The target was a UPF0033 domain-containing protein from Micrococcales, possibly a single domain of it. Its site was a mostly helical surface with an adjoining loop, where hydrophobic side chains lay among arginines and an aspartate.

Target sequence: MNESPDLDARGLLCPLPVIRLARLARDLPPGSALLVLADDPAAESDIPAWARMRGHEVRLERRGGHTAYTVVLG

Starting nanobody (VHH) sequence: EVQLVESGGGLVQPGRSLTLSCAASGFTGPPLLMGWYRQAPGKQRELVAAIFLRRTIYADSVKGRFTISRDNAKNSIYLQMNSLRPEDTALYYCAAIDLETVGDYWGQGTQVTVSS

Folding the sequences together gives this model.
Amino acid sequence: MNESPDLDARGLLCPLPVIRLARLARDLPPGSALLVLADDPAAESDIPAWARMRGHEVRLERRGGHTAYTVVLG
Amino acid sequence: EVQLVESGGGLVQPGRSLTLSCAASGFTGPPLLMGWYRQAPGKQRELVAAIFLRRTIYADSVKGRFTISRDNAKNSIYLQMNSLRPEDTALYYCAAIDLETVGDYWGQGTQVTVSS
């Protein structure tokens, strides 16, 4: 994998992945697209819930050792 | 300006119920983490219940008796307190933690007294 994520949260446990993502997103304009990597299963619930609460779009893709989240800021 | 306003406290007999409400204003959007803390005289403030996104957390002493809930449209949280005991007597505070700015916000508290 030759990806350069905007946030690499692999190895971080709940609630750190979604908190780090929320802090990163705060300083970015609407329309920004972010790639986030996380391996904690709780992030599969936390990140979509946060995105819905904040009006962002999210798509997830499981990759065998982690999950990739594509987040488009609203 | 950020404000948290609690209501619903009072004097009740053991075994009765109360519902606490906390209205939040001045936030850009609903806080990710909100909760209820309590402080009895001579004791440290302790967590009672919290809601983070869609997940809830309860102190062991209140599990099965208290229920926290959230209404994002009204920017409010609630604490349903059933089967109240004298040891639940305390000043109950609403809190919101702005995880995005690392800021803590507290209400003034609402008194709950459980006595015969």
């Amino acid at each position: 994998m030759n990806e350069s994520p905007d946030l690499d949260a692999r190895g971080l446990l709940c609630p750190l992945p979604v908190i780090r993502l929320a802090r990163l997103a705060r300083d970015l304009p609407p329309g920004s697209a972010l790639l986030v990597l996380a391996d904690d299963p709780a992030a599969e619930s936390d990140i979509p819930a946060w995105a819905r609460m904040r009006g962002h779009e999210v798509r997830l893709e499981r990759r065998g050792g982690h999950t990739a989240y594509t987040v488009v800021l609203g | 300006e950020v404000q948290l306003v609690e209501s619903g406290g009072g004097l009740v007999q053991p075994g009765r119920s109360l519902t606490l409400s906390c209205a939040a204003s001045g936030f850009t959007g609903p806080p990710l983490l909100m909760g209820w803390y309590r402080q009895a005289p001579g004791k440290q403030r302790e967590l009672v219940a919290a809601i983070f996104l869609r997940r809830t957390i309860y102190a062991d002493s209140v599990k099965g008796r208290f229920t926290i809930s959230r209404d994002n449209a009204k920017n409010s949280i609630y604490l349903q307190m059933n089967s109240l005991r004298p040891e639940d007597t305390a000043l109950y505070y609403c809190a919101a933690i702005d995880l995005e700015t690392v800021g803590d916000y507290w209400g003034q508290g609402t008194q709950v007294t459980v006595s015969s």

All structures and binding effects described here were computed, not measured. Residues are numbered sequentially along each chain, not by an antibody scheme.

In the starting model, the binder's CDR1 placed Pro30 against target Met53 and Leu32 against target Trp50 and Arg54. In CDR2, Phe52 and Leu53 covered a patch around target Val18, while Arg55 formed a salt bridge with target Asp46. In CDR3, Leu99 and Glu100 reached target Ile19, Ala22 and nearby arginines.

## Step 1: Leu32Asp

Leu32Asp in CDR1 was expected to hurt binding and was dropped. The leucine had rested against target Trp50 and Arg54, whereas the variant could not be placed reliably. Aspartate might seem a partner for arginine, but it probably made a poor substitute for nonpolar contact with the tryptophan.

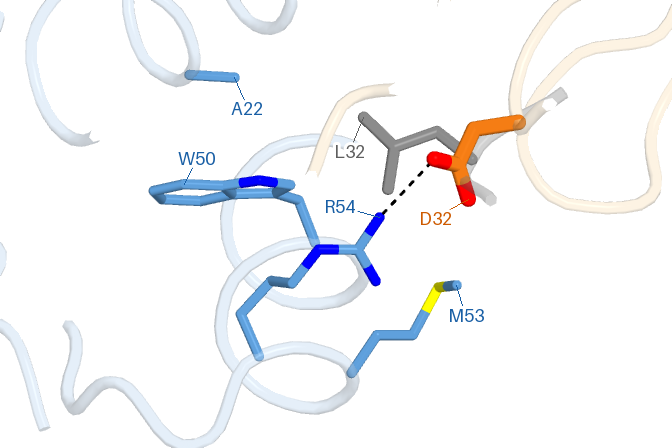
Binder edit Leu32Asp, with the old side chain in gray, the new one in orange, and target Ala22, Trp50, Met53 and Arg54 in blue. Throughout, dashed lines are the polar contacts of just the one model drawn; the text counts only contacts that most of the models share.

## Step 2: Phe52Trp

With Phe52Trp in CDR2, computed binding went down, so the starting sequence remained the working design. Phenylalanine had covered target Pro15 and Val18. Tryptophan gave no dependable pose; although also aromatic, it may have been the wrong shape for that space.

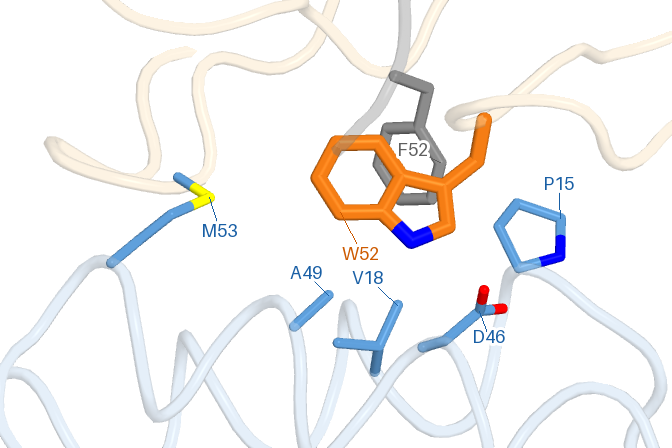
Binder edit Phe52Trp near target Pro15, Val18, Asp46, Ala49 and Met53.

## Step 3: Thr56Pro

Thr56Pro in CDR2 was predicted to be advantageous and entered the working design. Neither residue made a consistent contact with the target, so direct contacts did not explain the gain. Proline restricts the backbone and may have steadied the loop.

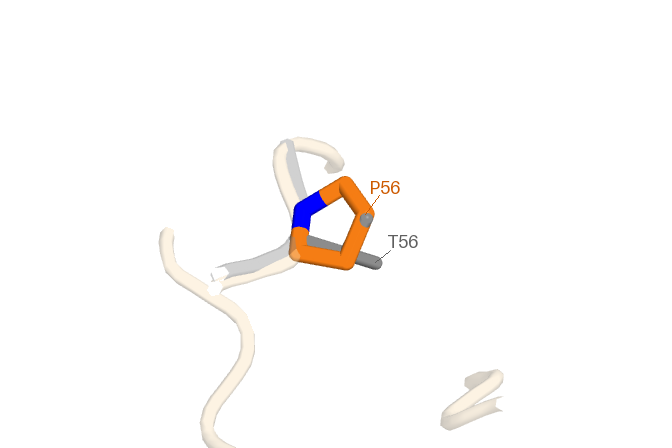
Binder edit Thr56Pro, with no target residue close enough to draw.

## Step 4: Gly29Arg + Leu32Lys + Leu53Asp

The modelled interface deteriorated sharply with Gly29Arg + Leu32Lys + Leu53Asp, and the set was discarded. In the working design, binder Gly29 grazed target Arg54, binder Leu32 now met target Trp50 and Met53, and binder Leu53 met target Asp46 and Trp50. No reliable complex emerged. Charges may have suited the leucine sites poorly, but no single edit could be blamed.

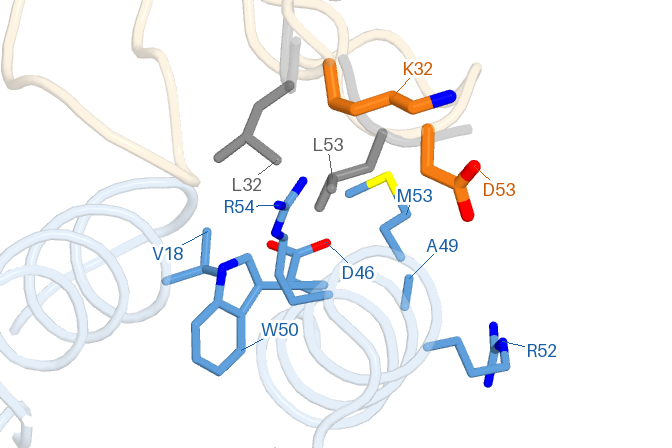
Binder edits Leu32Lys and Leu53Asp among target residues including Asp46, Trp50, Met53 and Arg54.

## Step 5: Arg55Ser

Arg55Ser in CDR2 was predicted to be very damaging and was not kept. Arginine had formed the salt bridge with target Asp46, and the variant's placement was uncertain. Serine is short and neutral, so it presumably could replace neither the reach nor the charge.

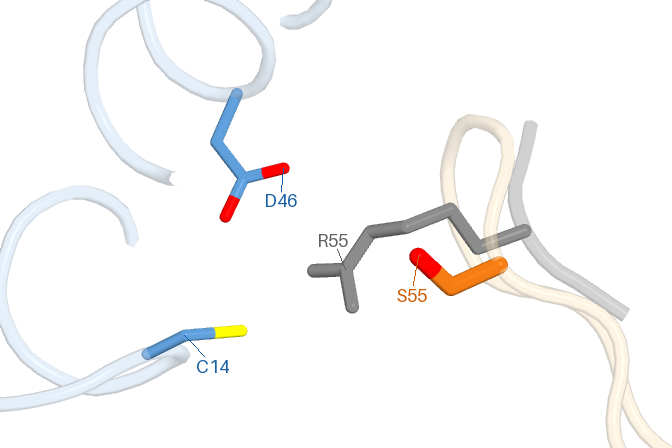
Binder edit Arg55Ser, laid onto the earlier design's pose, with target Cys14 and Asp46.

## Step 6: Phe52Glu

Computed binding fell steeply with Phe52Glu, and phenylalanine stayed. Its ring had lain across target Pro15, Val18 and Ile19, while glutamate yielded no trustworthy arrangement. Burying a carboxylate on that nonpolar patch would probably cost hydration with little in return.

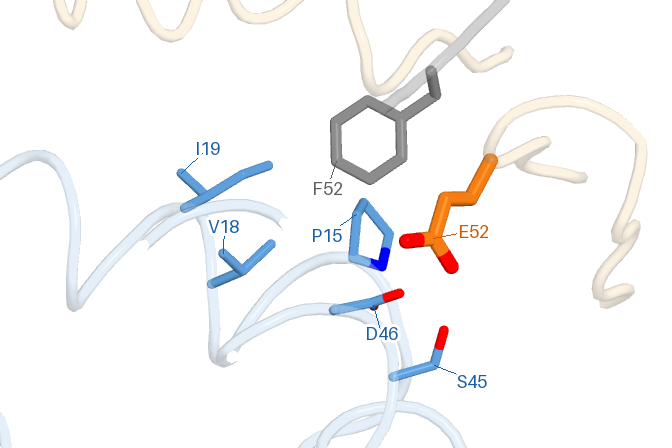
Binder edit Phe52Glu beside target Pro15, Val18, Ile19, Ser45 and Asp46.

## Step 7: Gly29Asn + Phe52Met + Arg55Leu

Gly29Asn + Phe52Met + Arg55Leu was expected to hurt greatly and was set aside. It altered a glancing contact with target Arg54, removed the ring over target Pro15, Val18 and Ile19, and took away the charge facing target Asp46. The pose was unresolved. Either CDR2 edit could have mattered, but their effects were not separated.

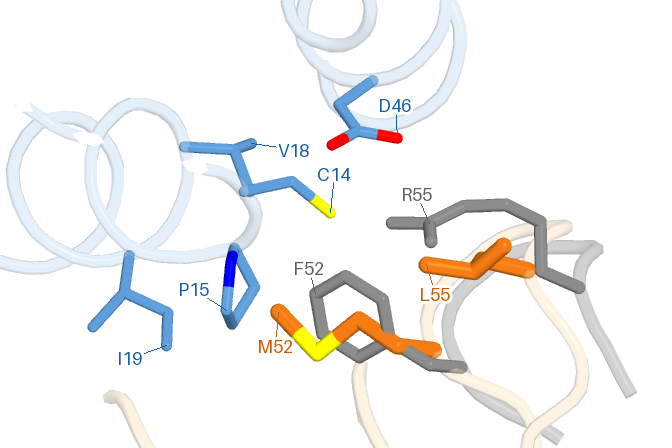
Binder edits Phe52Met and Arg55Leu with target Cys14, Pro15, Val18, Ile19 and Asp46.

## Step 8: Leu32Trp

Under Leu32Trp the modelled interface deteriorated severely, leaving the working design unchanged. Leucine had fitted against target Trp50 and Met53, but the bulkier variant found no convincing pose. Together with the aspartate result, this suggested that size mattered here as well as hydrophobicity.

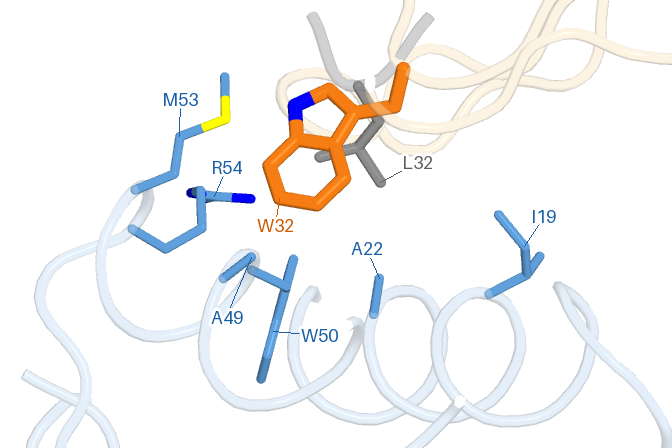
Binder edit Leu32Trp among target residues including Trp50, Met53 and Arg54.

## Step 9: Phe52Ser + Leu53Val + Arg55Tyr

Phe52Ser + Leu53Val + Arg55Tyr sent computed binding far down and was rejected. The original residues had covered target Pro15, Val18, Ile19 and Trp50 and paired with target Asp46; their replacements could not be positioned with confidence. Reduced nonpolar surface and the missing charge were both plausible causes.

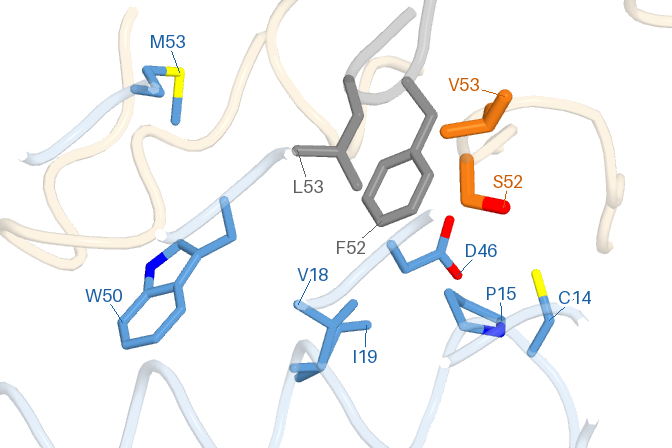
Binder edits Phe52Ser and Leu53Val near target residues including Pro15, Val18, Asp46 and Trp50.

## Step 10: Arg55Glu

The charge reversal Arg55Glu was predicted to be highly damaging, and arginine was retained. The edit replaced the partner of target Asp46 with another acid, and no credible pose remained. Repulsion may have contributed, though the serine result suggested that losing the arginine was enough.

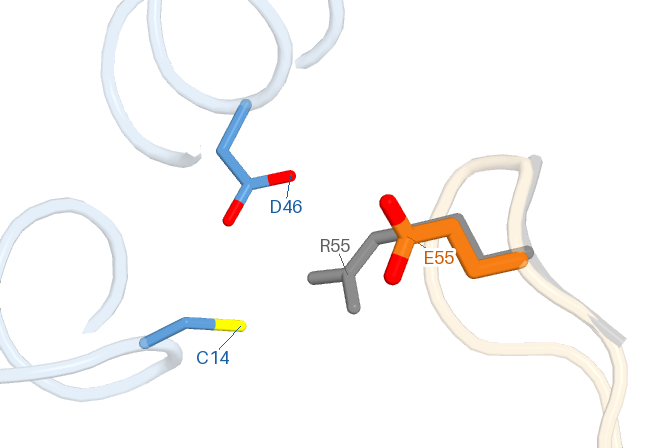
Binder edit Arg55Glu, overlaid on the earlier design's pose, with target Cys14 and Asp46.

## Step 11: Leu53Phe + Arg54Ile + Val102Tyr

A large drop in computed binding followed Leu53Phe + Arg54Ile + Val102Tyr, and none was kept. Binder Leu53 had touched target Asp46 and Trp50, binder Arg54 had sat near the like-charged target Arg52, and binder Val102 had brushed target Arg23. The variant had no dependable placement. Any relief of repulsion may have been outweighed by the bulk of the new rings.

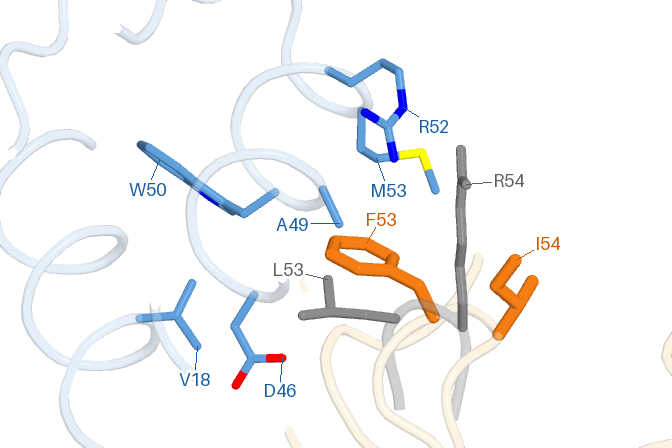
Binder edits Leu53Phe and Arg54Ile near target residues including Asp46, Trp50 and Arg52.

## Step 12: Gly29Glu + Pro30Asp + Leu32Gln

Gly29Glu + Pro30Asp + Leu32Gln in CDR1 was expected to hurt badly and was discarded. This stretch had lain against target Trp50 and Met53, with a backbone hydrogen bond from binder Pro30 to target Arg54. The more polar loop gave no reliable complex, suggesting that acids near that arginine could not compensate for lost packing.

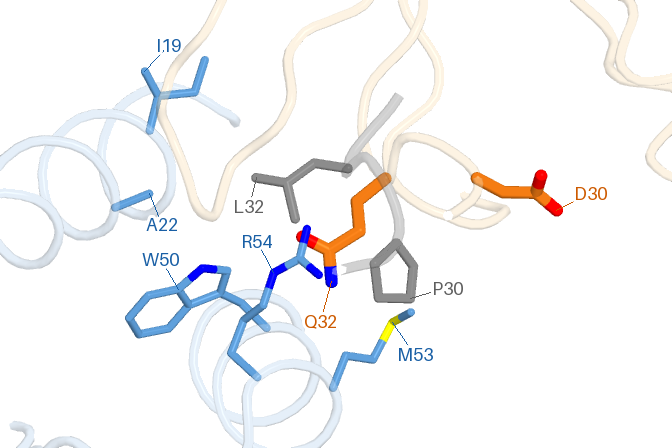
Binder edits Leu32Gln and Pro30Asp with target Ile19, Ala22, Trp50, Met53 and Arg54.

## Step 13: Arg55Tyr

The modelled interface deteriorated greatly with Arg55Tyr alone, so it was dropped. The salt bridge to target Asp46 was no longer possible, and the pose became uncertain. Tyrosine is long and can donate a hydrogen bond, which pointed to positive charge as the likely missing property.

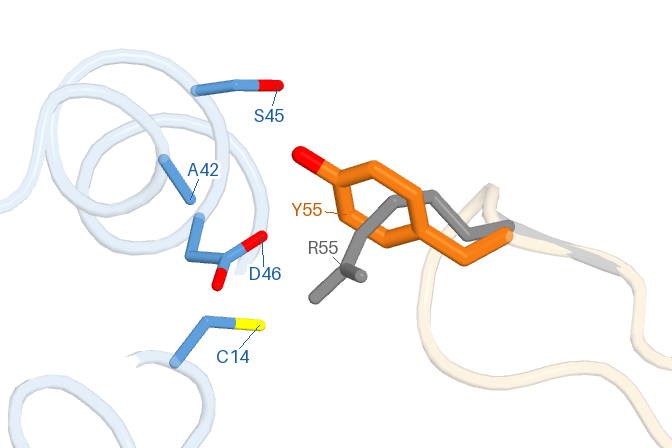
Binder edit Arg55Tyr, placed on the earlier design's pose, with target Cys14, Ala42, Ser45 and Asp46.

## Step 14: Arg55Thr

Arg55Thr was predicted to be severely damaging and was not carried forward. Like serine, threonine offered only a short, neutral side chain in place of the partner of target Asp46, and it left the binder without a well-defined pose. Every replacement at this position was consistent with a need for that salt bridge.

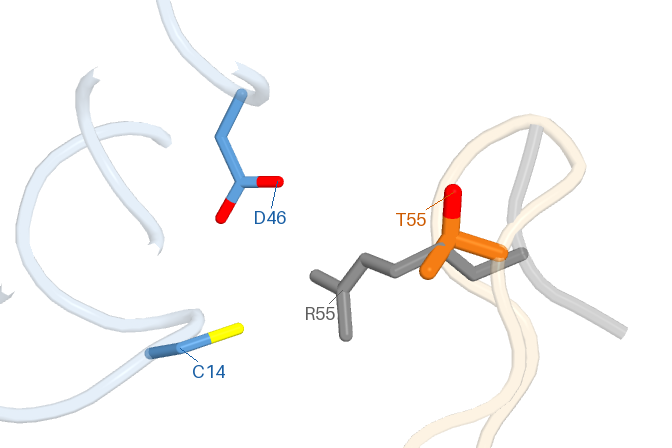
Binder edit Arg55Thr beside target Cys14 and Asp46.

## Step 15: Pro30Asp

Computed binding went down with Pro30Asp alone, and proline stayed. It had leaned on target Met53 and made a backbone hydrogen bond to target Arg54; the variant's contacts could not be assigned. Aspartate probably gave up both nonpolar contact and backbone restraint.

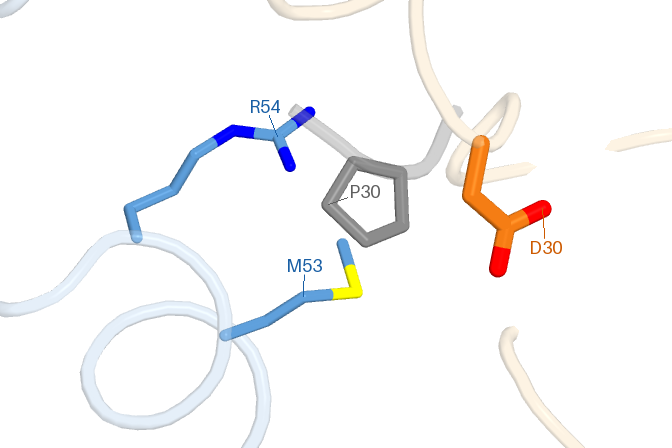
Binder edit Pro30Asp with target Met53 and Arg54.

## Step 16: Leu53Pro

Leu53Pro was expected to hurt a great deal and was rejected. Leucine had sat against target Asp46 and Trp50, whereas proline produced no convincing complex. Unlike the proline at binder position 56, this one removed a contacting side chain, and it may also have distorted CDR2.

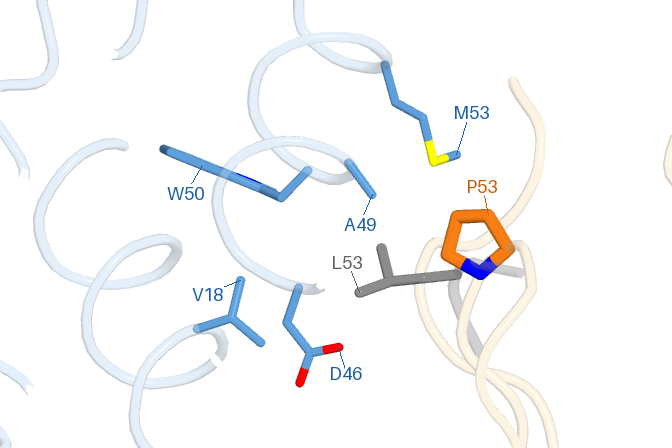
Binder edit Leu53Pro near target Val18, Asp46, Ala49, Trp50 and Met53.

## Step 17: Met34Ser

With Met34Ser in CDR1 the modelled interface improved greatly, and the edit joined Thr56Pro in the working design. Neither side chain touched the target consistently, but the pose shifted. Binder Leu33 gained contact with target Pro15, and binder Phe52 with target Cys14 and Asp46. Meanwhile binder Pro30 lost its hydrogen bond to target Arg54, and binder Leu32 left target Trp50 and Met53. The effect appeared indirect: a smaller residue may have let the binder settle closer to the target's loop.

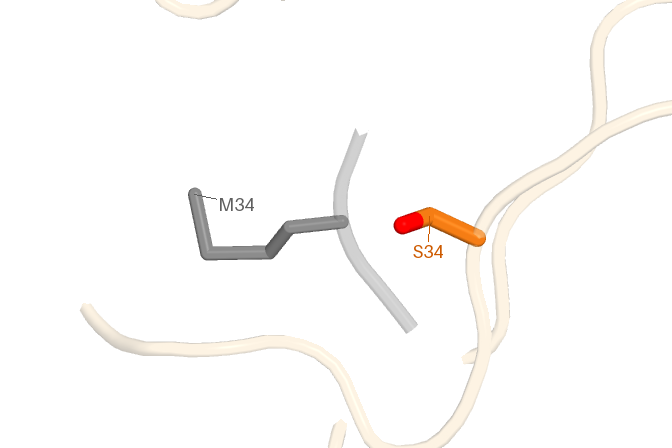
Binder edit Met34Ser, with no target residue near enough to be shown.

## Step 18: Leu53Tyr

Leu53Tyr lowered computed binding sharply and was not kept. In the shifted pose, leucine had contacted target Val18, Asp46 and Trp50. Tyrosine met target Met53 instead, and binder Phe52 lost its contact with target Cys14. The ring was probably unable to fit the leucine's space, disturbing its neighbor as well.

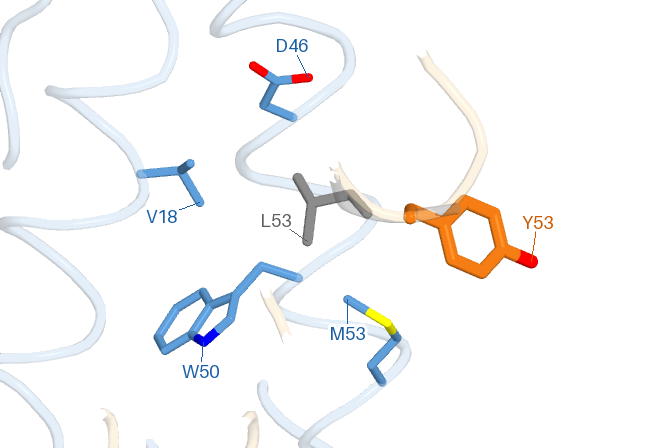
Binder edit Leu53Tyr with target Val18, Asp46, Trp50 and Met53.

## Step 19: Pro31Ile + Glu100Val + Gly103Asp

Pro31Ile + Glu100Val + Gly103Asp was expected to help, and all three entered the working design. Binder position 31 made no lasting target contact before or after. In CDR3, Val100 rested against target Arg54, as the glutamate had just before, while Asp103 formed a salt bridge with target Arg26 where glycine had made no stable contact. That charge pair was a plausible source of the gain, but no variant isolated it.

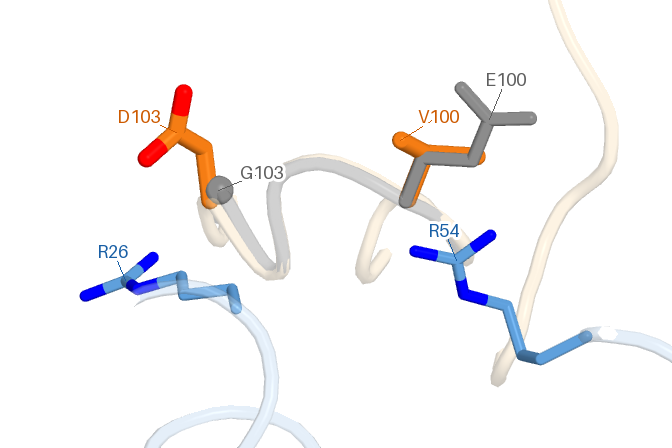
Binder edits Glu100Val and Gly103Asp with target Arg26 and Arg54.

## The resulting design

The best design carried Pro31Ile + Met34Ser + Thr56Pro + Glu100Val + Gly103Asp. Its predicted binding was far better than that of the starting nanobody, and its interface was modelled with confidence.

Final sequence: EVQLVESGGGLVQPGRSLTLSCAASGFTGPILLSGWYRQAPGKQRELVAAIFLRRPIYADSVKGRFTISRDNAKNSIYLQMNSLRPEDTALYYCAAIDLVTVDDYWGQGTQVTVSS

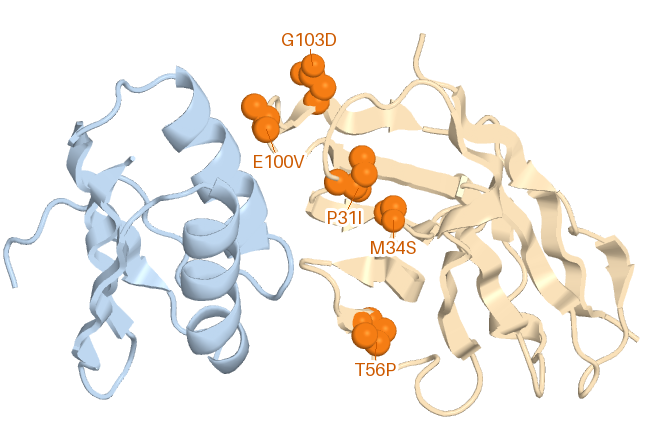
The whole final complex, with the target in pale blue, the binder in pale orange and side chains that differ from the start as orange spheres.

## What the predictions favored

The predictions favored a closely fitted CDR2: phenylalanine at position 52 over target Cys14, Pro15, Val18 and Asp46, leucine at 53 against target Val18, Asp46 and Trp50, and arginine at 55 paired with target Asp46. Binder Leu33 and Ile57 extended the nonpolar cover of the target's loop. Away from direct contact, serine at binder position 34 and proline at 56 each improved computed binding.

In CDR3, the best model combined aliphatic packing with acids facing arginines. Binder Ile97 met target Ile19, binder Leu99 and Val100 met target Arg54, and binder Val102 lay against target Ala22, Arg23 and Arg26. Binder Thr101 made a backbone hydrogen bond to target Arg26, and binder Asp103 and Asp104 paired with target Arg26 and Arg23, respectively. These contributions were not tested individually.

The predictions disfavored replacing binder Arg55 with a neutral or acidic residue, putting larger rings at 52 or 53, an acid at 52, or proline at 53. Before the pose shifted, they also disfavored aspartate at binder positions 30 and 32 and tryptophan at 32. Overall, they favored well-sized nonpolar side chains on the target's hydrophobic surface, with charges placed where they could meet an opposite charge without sacrificing that packing.